# Variants of a nanobody designed against a PqqD family chaperone

The target is a lasso peptide biosynthesis PqqD family chaperone from Actinomycetes.

Target sequence: MTRLRSDIACCPTDEGMVLLDERNGRYWQLNATGATVLQALLDGAGPQQIADRLAATRPVPRDRAAADVTALLDRLTRCGLVVDAP

Starting nanobody, numbered sequentially along the chain: QWQLVESGGGLVQAGGSLRLSCTASGFTISNHIMGWYRQTAGNEREWVAFILSGGQTRYADSVKGRFTISRDNAKNTVYLQMNSLKPEDTAVYYCAANEPDTLGPDHWGQGTPVTVSS

Predicted starting complex, target first:
Amino acid sequence: MTRLRSDIACCPTDEGMVLLDERNGRYWQLNATGATVLQALLDGAGPQQIADRLAATRPVPRDRAAADVTALLDRLTRCGLVVDAP
Amino acid sequence: QWQLVESGGGLVQAGGSLRLSCTASGFTISNHIMGWYRQTAGNEREWVAFILSGGQTRYADSVKGRFTISRDNAKNTVYLQMNSLKPEDTAVYYCAANEPDTLGPDHWGQGTPVTVSS
């Protein structure tokens, strides 16, 4: 189950969301799609479920949606913004 | 090409005030997170403040209540109002921004030095 690191703040914006790492003085700006994907991950949805939802609501092939979700999760993990929880 | 140019630094006595400016070119600040950082010799840059695209502001604990970040979108300029300055605030101050979908910040100004004397 994907979780934000406990000291990361989520700041909604008109265009999406900002993840703020106050400890390290870094941030990641997500657009509306990225914010939707992140929220779904935090709600317990798997990357495949999210890809299906994106493909159902946007003019994008399911395979491309799946790749985008996986890439976003990988980037957030590599930047230390999200962690897996038991 | 993105450019950030800081100004307004200088020498000031403890308890005094300074207002830093950061003028951006090559992009529109209203769509980006803008930040101020500071750096002393031999140390990493330290985060001071952010202003989000929607206008919400955040501050490091060490400056909260004394510093105010703001922006003027018509001038494409971000400000840092620094009040009740302390010798510990002595640093080179940098304006920062990032391209969308990157871990910020990834663009920096040249910095403006601030010295607070006791």

Every structure and binding outcome described here comes from computation, with no experimental measurement behind it.

(1) Mutating the binder's Ala97 to Val and Gly104 to Trp, both in CDR3, is predicted to weaken binding. In the starting design, Ala97 only grazes target Tyr27, while Gly104 makes a backbone-to-backbone hydrogen bond with it. The variant cannot be placed reliably on the target. A bulky indole may be hard to fit where two main chains meet, but the valine could also contribute. The starting design remains the parent sequence.

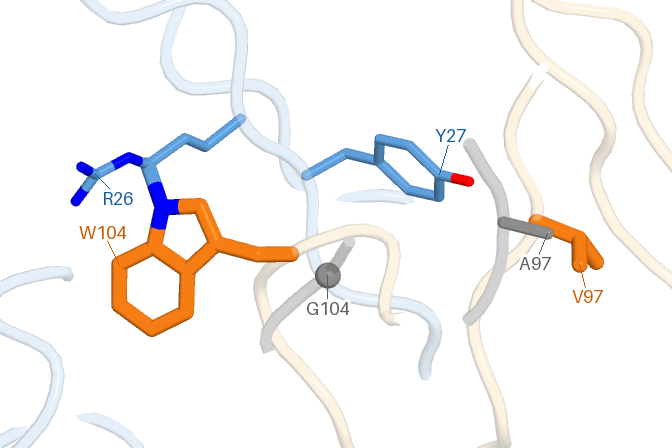
Gly104 to Trp and Ala97 to Val near target Arg26 and Tyr27, with old side chains in gray, new ones in orange and target residues in blue. In every panel, a dashed line is a polar contact in that particular model; some don't hold up in repeat predictions, and the text doesn't count them.

(2) Ser53 to Asp, in CDR2, leaves predicted binding about the same. The serine lightly touches target Thr13 and Glu15, whereas the aspartate forms a hydrogen bond with target Gln29. The cost of stripping water from a carboxylate, or of bringing it near Glu15, may offset the new bond. The parent sequence is unchanged.

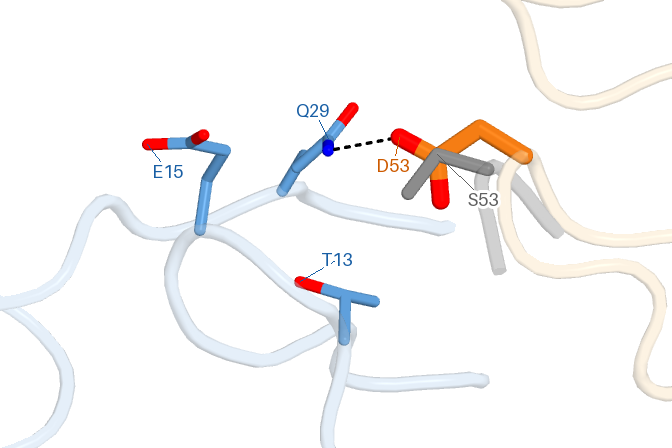
Ser53 to Asp beside target Thr13, Glu15 and Gln29.

(3) Weaker binding is predicted when Phe50 to Ile in CDR2 is paired with Asn98 to Val in CDR3. Phe50 lies against target Leu20 and Tyr27, and Asn98 both touches that tyrosine and hydrogen-bonds to it. The mutations remove an aromatic ring and a polar amide from around one target residue. Either loss could matter, but the variant has no dependable pose to show how, and it is set aside.

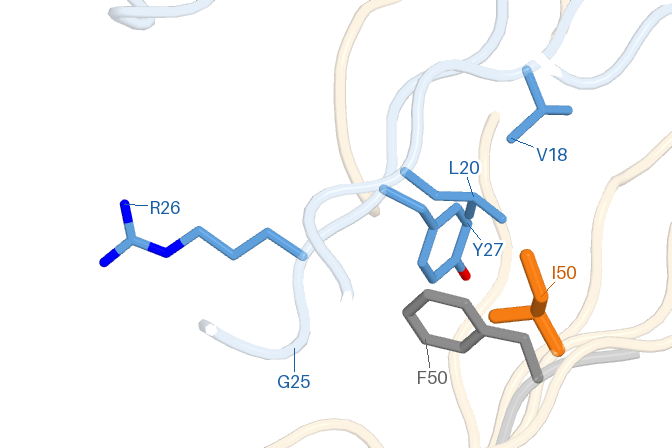
Phe50 to Ile among target Val18, Leu20, Gly25, Arg26 and Tyr27.

(4) Ile33 to Leu in CDR1, with Arg58 to Lys in CDR2, is predicted to weaken binding. Ile33 rests on target Val18, Tyr27 and Gln29, and its backbone hydrogen-bonds to Tyr27. Arg58 lies along target Leu20 and forms a salt bridge with Glu22. Both mutations preserve chemical class, yet the variant's placement is uncertain, which suggests that the branching at 33, the guanidinium at 58 or both are important. Neither mutation is kept.

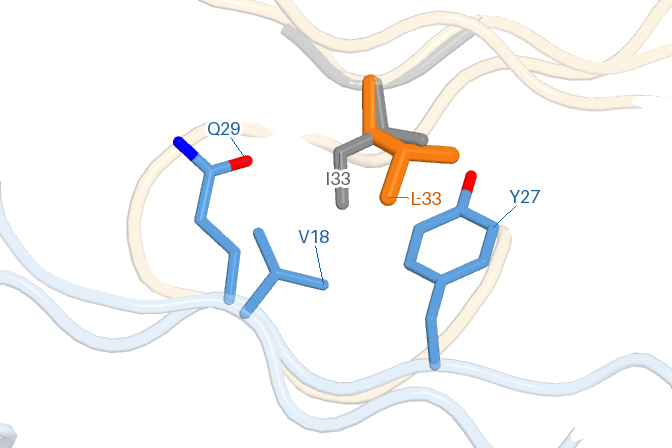
Ile33 to Leu near target Val18, Tyr27 and Gln29, with the variant laid onto the earlier design's pose.

(5) The CDR3 mutations Asp101 to Pro and Gly104 to Ala together weaken predicted binding. Both original residues act through the main chain, Asp101 hydrogen-bonding to target Arg75 and Gly104 to the backbone of target Tyr27. Proline and alanine each allow fewer conformations than the residue they replace, so the loop may struggle to present these bonds. No reliable complex emerges, and the parent sequence stands.

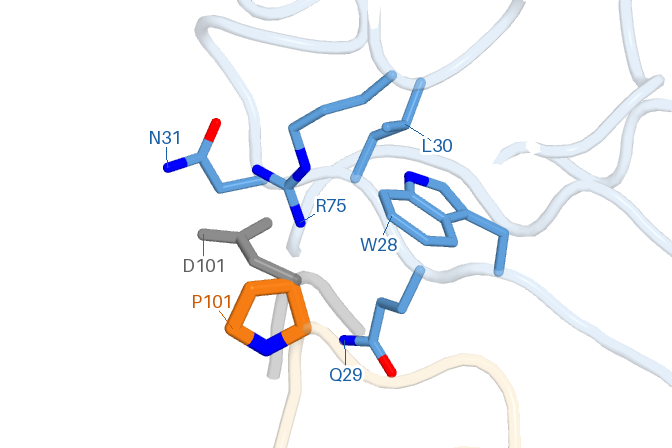
Asp101 to Pro with target Trp28, Gln29, Leu30, Asn31 and Arg75.

(6) Ile33 to Val, in CDR1, is predicted to strengthen binding. Valine keeps the packing against target Val18 and Tyr27 but gives up that against Gln29, and its backbone hydrogen bond moves from Tyr27 to Gln29. Elsewhere, binder Gln56 gains a hydrogen bond to the backbone of target Pro12. A side chain that is one carbon smaller but still beta-branched may let the surfaces settle together more easily. This variant becomes the parent sequence.

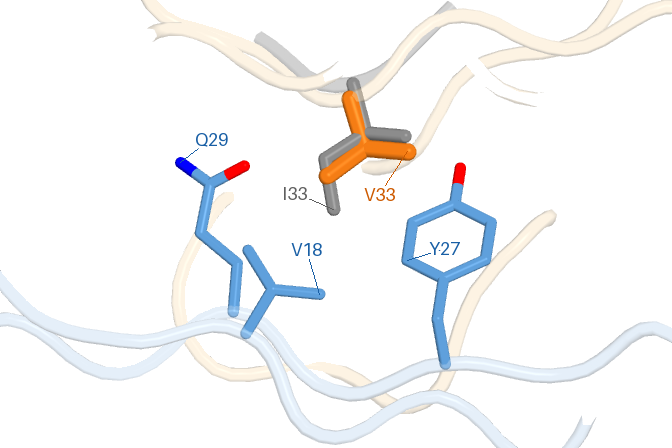
Ile33 to Val beside target Val18, Tyr27 and Gln29.

(7) With Ser30 to Lys in CDR1 and Thr102 to Gly in CDR3, predicted binding is essentially unchanged. Position 30 makes no lasting target contact with either side chain, and position 102 only skims target Tyr27, Trp28 and Gln29 before and after. Binder Phe50, Leu52 and Arg58 gain packing against target Arg26, Leu20 and Glu22, respectively, without evident benefit. Neither mutated side chain appears to carry much of the interface, and the pair is not adopted.

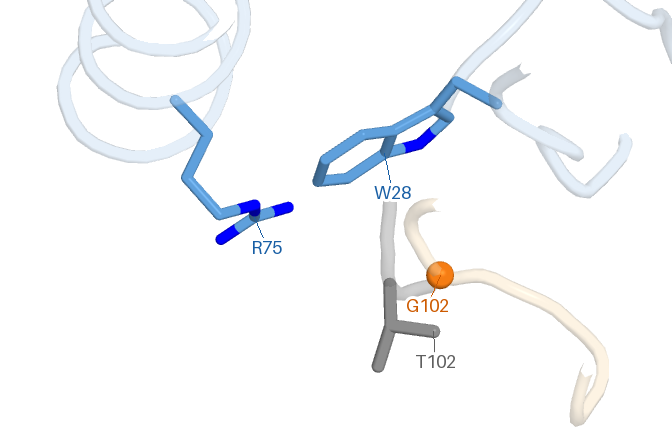
Thr102 to Gly near target Trp28 and Arg75.

(8) Ser53 to Asp in CDR2, combined with Asn98 to Gly in CDR3, is predicted to strengthen binding greatly. Where serine only brushes target Thr13, aspartate packs against it and hydrogen-bonds to target Gln29. Gly98 trades the asparagine's packing and hydrogen bond with target Tyr27 for a bond from its own backbone, and binder Leu103 now reaches target Leu81. Removing the side chain at 98 plausibly lets the main chain approach the tyrosine. Since Asp53 alone is neutral in variant 2, the gain may come from the glycine or from the combination, although that earlier test also lacks Val33. Both mutations enter the parent sequence.

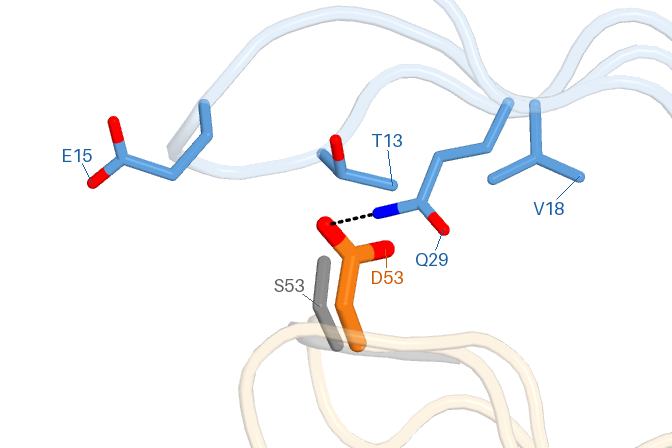
Ser53 to Asp with target Thr13, Glu15, Val18 and Gln29.

(9) Much weaker binding is predicted for Gln56 to Tyr in CDR2 with Ala96 to Trp in CDR3. Gln56 supplies the hydrogen bond to the backbone of target Pro12, while Ala96 has no persistent contact with the target. The variant finds no well-defined position. Tyrosine may be unable to reproduce the amide's bond, and tryptophan could disturb the nanobody's own packing at the base of CDR3. Both are dropped.

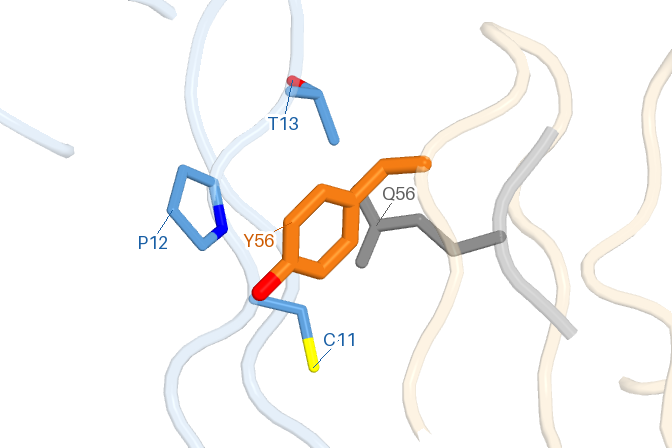
Gln56 to Tyr beside target Cys11, Pro12 and Thr13.

(10) Changing Val33 to Ser in CDR1 and Arg58 to Ser in CDR2 sharply weakens predicted binding. In the parent sequence, Val33 covers target Val18 and Tyr27, and Arg58 touches target Leu20 while pairing with Glu22. Small, polar serine offers neither the same nonpolar surface nor a positive charge. These losses are a likely explanation, though the variant's pose is too uncertain to confirm them. The parent sequence is retained.

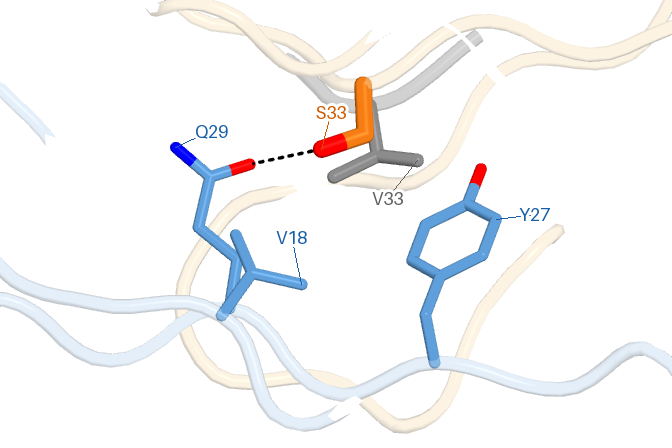
Val33 to Ser near target Val18, Tyr27 and Gln29.

(11) Asp53 to Glu, in CDR2, makes little difference to predicted binding. Aspartate packs against target Thr13 and hydrogen-bonds to Gln29, while the longer glutamate packs against both and hydrogen-bonds to Thr13. This polar part of the target seems to accommodate either reach by exchanging one bonding partner for another. Asp53 stays.

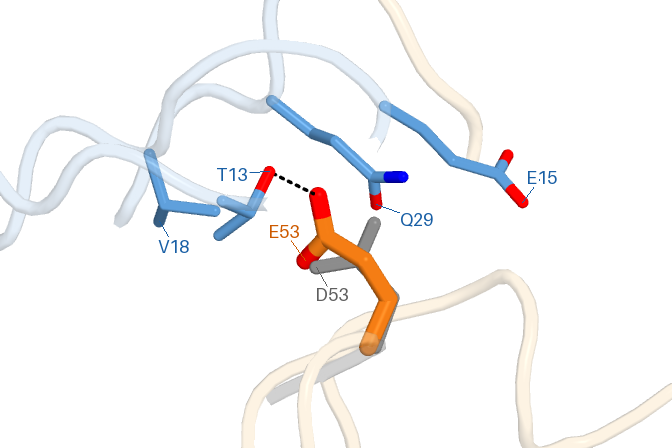
Asp53 to Glu among target Thr13, Glu15, Val18 and Gln29.

(12) In CDR3, Asp101 to Tyr is predicted to weaken binding. The main-chain hydrogen bond that position 101 now makes with the backbone of target Gln29 survives. The tyrosine also packs against target Leu30 and Asn31 and hydrogen-bonds to both the backbone and side chain of that asparagine. These added contacts do not explain the outcome, and they show that a more extensive interface need not rank higher. Asp101 is kept.

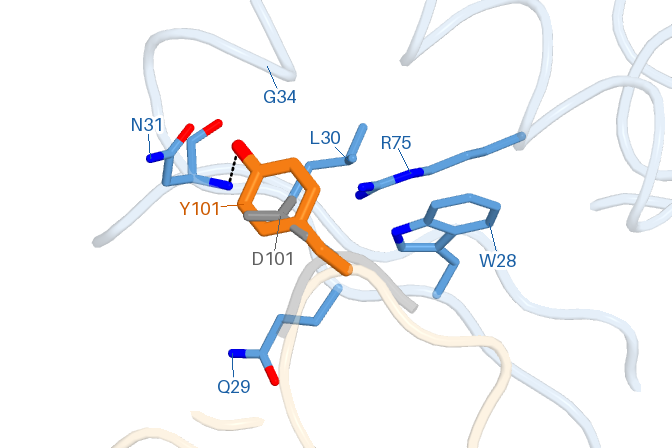
Asp101 to Tyr with target Trp28, Gln29, Leu30, Asn31, Gly34 and Arg75.

(13) Val33 to Ile in CDR1 and Leu103 to Pro in CDR3 are together predicted to weaken binding severely. Isoleucine keeps the valine's contacts and adds packing against target Gln29, but it reverses the favorable mutation of variant 6. Leu103 spans target Arg26, Trp28, Cys79 and Leu81, of which proline retains only Trp28. Binder Asn31 and Asp101 also lose their backbone hydrogen bonds to target Gln29, while binder Trp47 and Arg58 gain packing against target Leu20 and Cys11, respectively. Proline's short reach and rigid backbone probably add to the cost of the isoleucine. The variant is discarded.

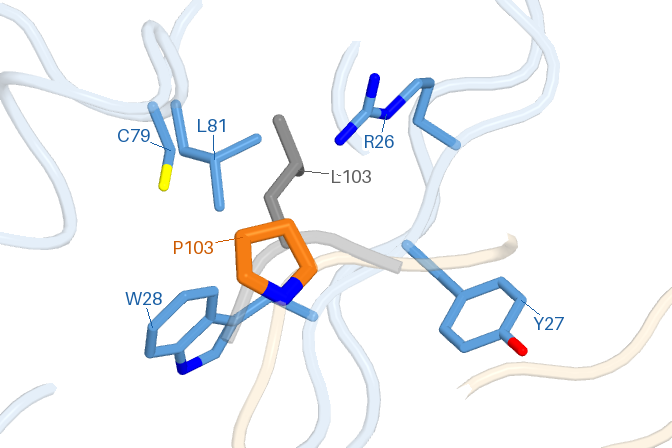
Leu103 to Pro near target Arg26, Tyr27, Trp28, Cys79 and Leu81.

(14) Stronger binding is predicted for Pro100 to Leu with Asp106 to Asn, both in CDR3. Proline scarcely meets target Gln29, whereas leucine packs against it. Position 106 has no sustained target contact in either form, and binder Leu103 loses its contact with target Leu81. The new packing or a freer backbone at 100 could account for the gain, though removing the charge at 106 may help indirectly. Both mutations pass into the parent sequence.

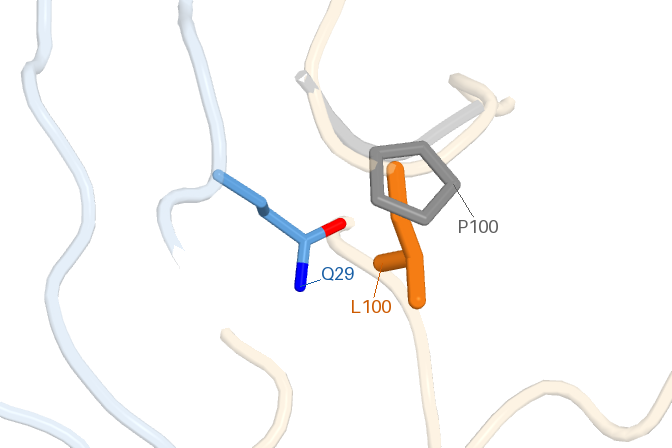
Pro100 to Leu beside target Gln29.

(15) Phe50 to Ile in CDR2, with Thr102 to Trp in CDR3, greatly weakens predicted binding. The phenyl ring extends over target Leu20, Gly25 and Tyr27, but isoleucine reaches only Leu20. Binder Leu52 loses its own contact with Leu20, while framework Trp47 gains one with target Asn24. Tryptophan at 102, like threonine, merely grazes target Tyr27, Trp28 and Gln29. The contacts point to the lost ring, in keeping with variant 3, although neither variant tests Ile50 alone. Neither mutation is carried forward.

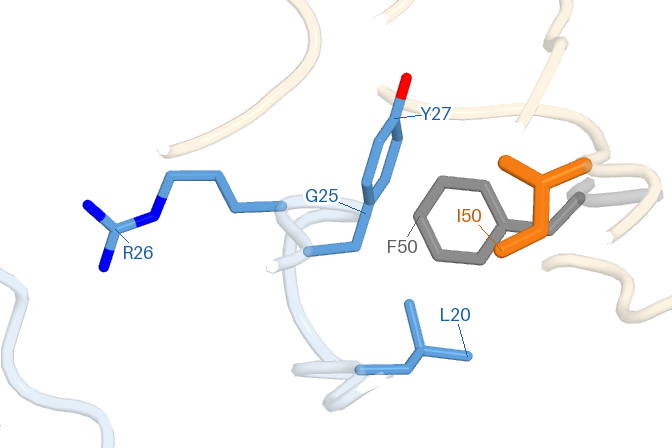
Phe50 to Ile with target Leu20, Gly25, Arg26 and Tyr27.

(16) A variant with Val33 to His in CDR1 and Gly98 to Tyr in CDR3 is predicted to bind far more weakly. In the parent sequence, Val33 fits against target Val18, Tyr27 and Gln29, with backbone hydrogen bonds to the last two, and the Gly98 backbone also bonds to Tyr27. Rings at these closely fitted positions would probably crowd the tyrosine, and the modelled complex has no trustworthy arrangement. The parent sequence is unchanged.

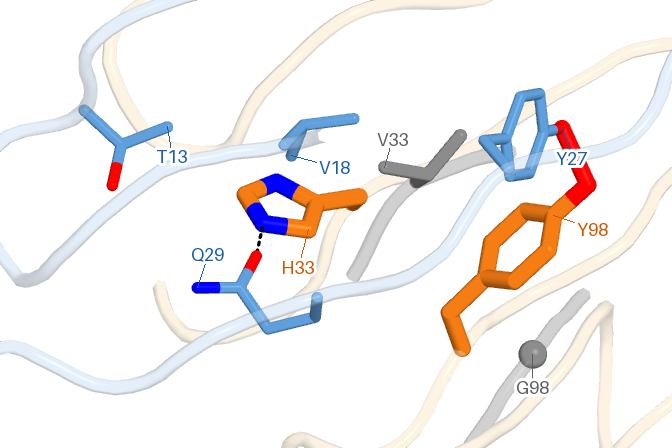
Val33 to His and Gly98 to Tyr near target Thr13, Val18, Tyr27 and Gln29.

The best design overall is variant 14, which carries Ile33 to Val, Ser53 to Asp, Asn98 to Gly, Pro100 to Leu and Asp106 to Asn. Its interface is modelled with confidence, and it is predicted to bind far more strongly than the starting nanobody.

Final sequence: QWQLVESGGGLVQAGGSLRLSCTASGFTISNHVMGWYRQTAGNEREWVAFILDGGQTRYADSVKGRFTISRDNAKNTVYLQMNSLKPEDTAVYYCAAGELDTLGPNHWGQGTPVTVSS

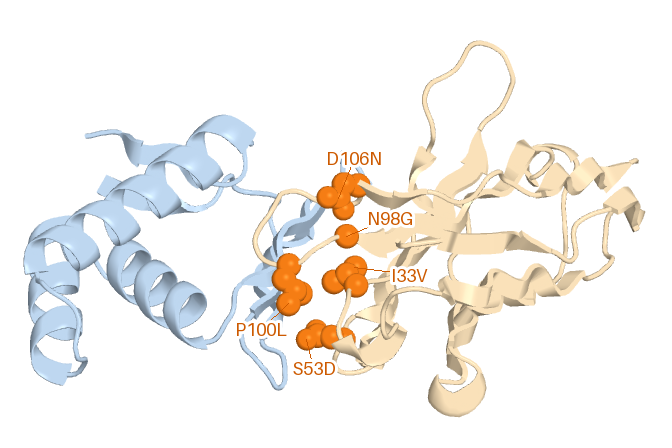
The whole final complex, with the target in pale blue, the binder in pale orange and the side chains that differ from the start as orange spheres.

The predictions favor a binder that brings its main chain close to the target strand running from Gly25 to Gln29. Binder Val33, Gly98 and Gly104 make backbone hydrogen bonds to target Tyr27, and binder Asn31, Val33 and Asp101 do so to target Gln29, with Asp101 also bonding to target Arg75. Compact residues seem to suit this close approach: valine at 33, and glycine at 98 and 104.

Around that strand, the favored design places large nonpolar side chains. Binder Phe50 covers target Leu20, Gly25 and Tyr27, and Leu52 meets target Cys11, Val18 and Leu20. In CDR3, Leu103 spans target Arg26, Trp28 and Cys79, and Leu100 rests on target Gln29. Framework Tyr37 and Trp47 close in on target Gly25. Polar contacts complete the site, with binder Arg58 paired to target Glu22 and binder Gln56 bonded to the backbone of target Pro12. Binder position 53 accepts either acidic residue, and positions 30 and 102 tolerate lysine and glycine, respectively.

The predictions disfavor isoleucine at 33 and tyrosine at 101. On the less direct evidence of paired mutations, they also argue against larger or polar residues at 33, added bulk at 98 or 104, proline at 101 or 103, loss of the ring at 50, and replacement of Gln56 or Arg58.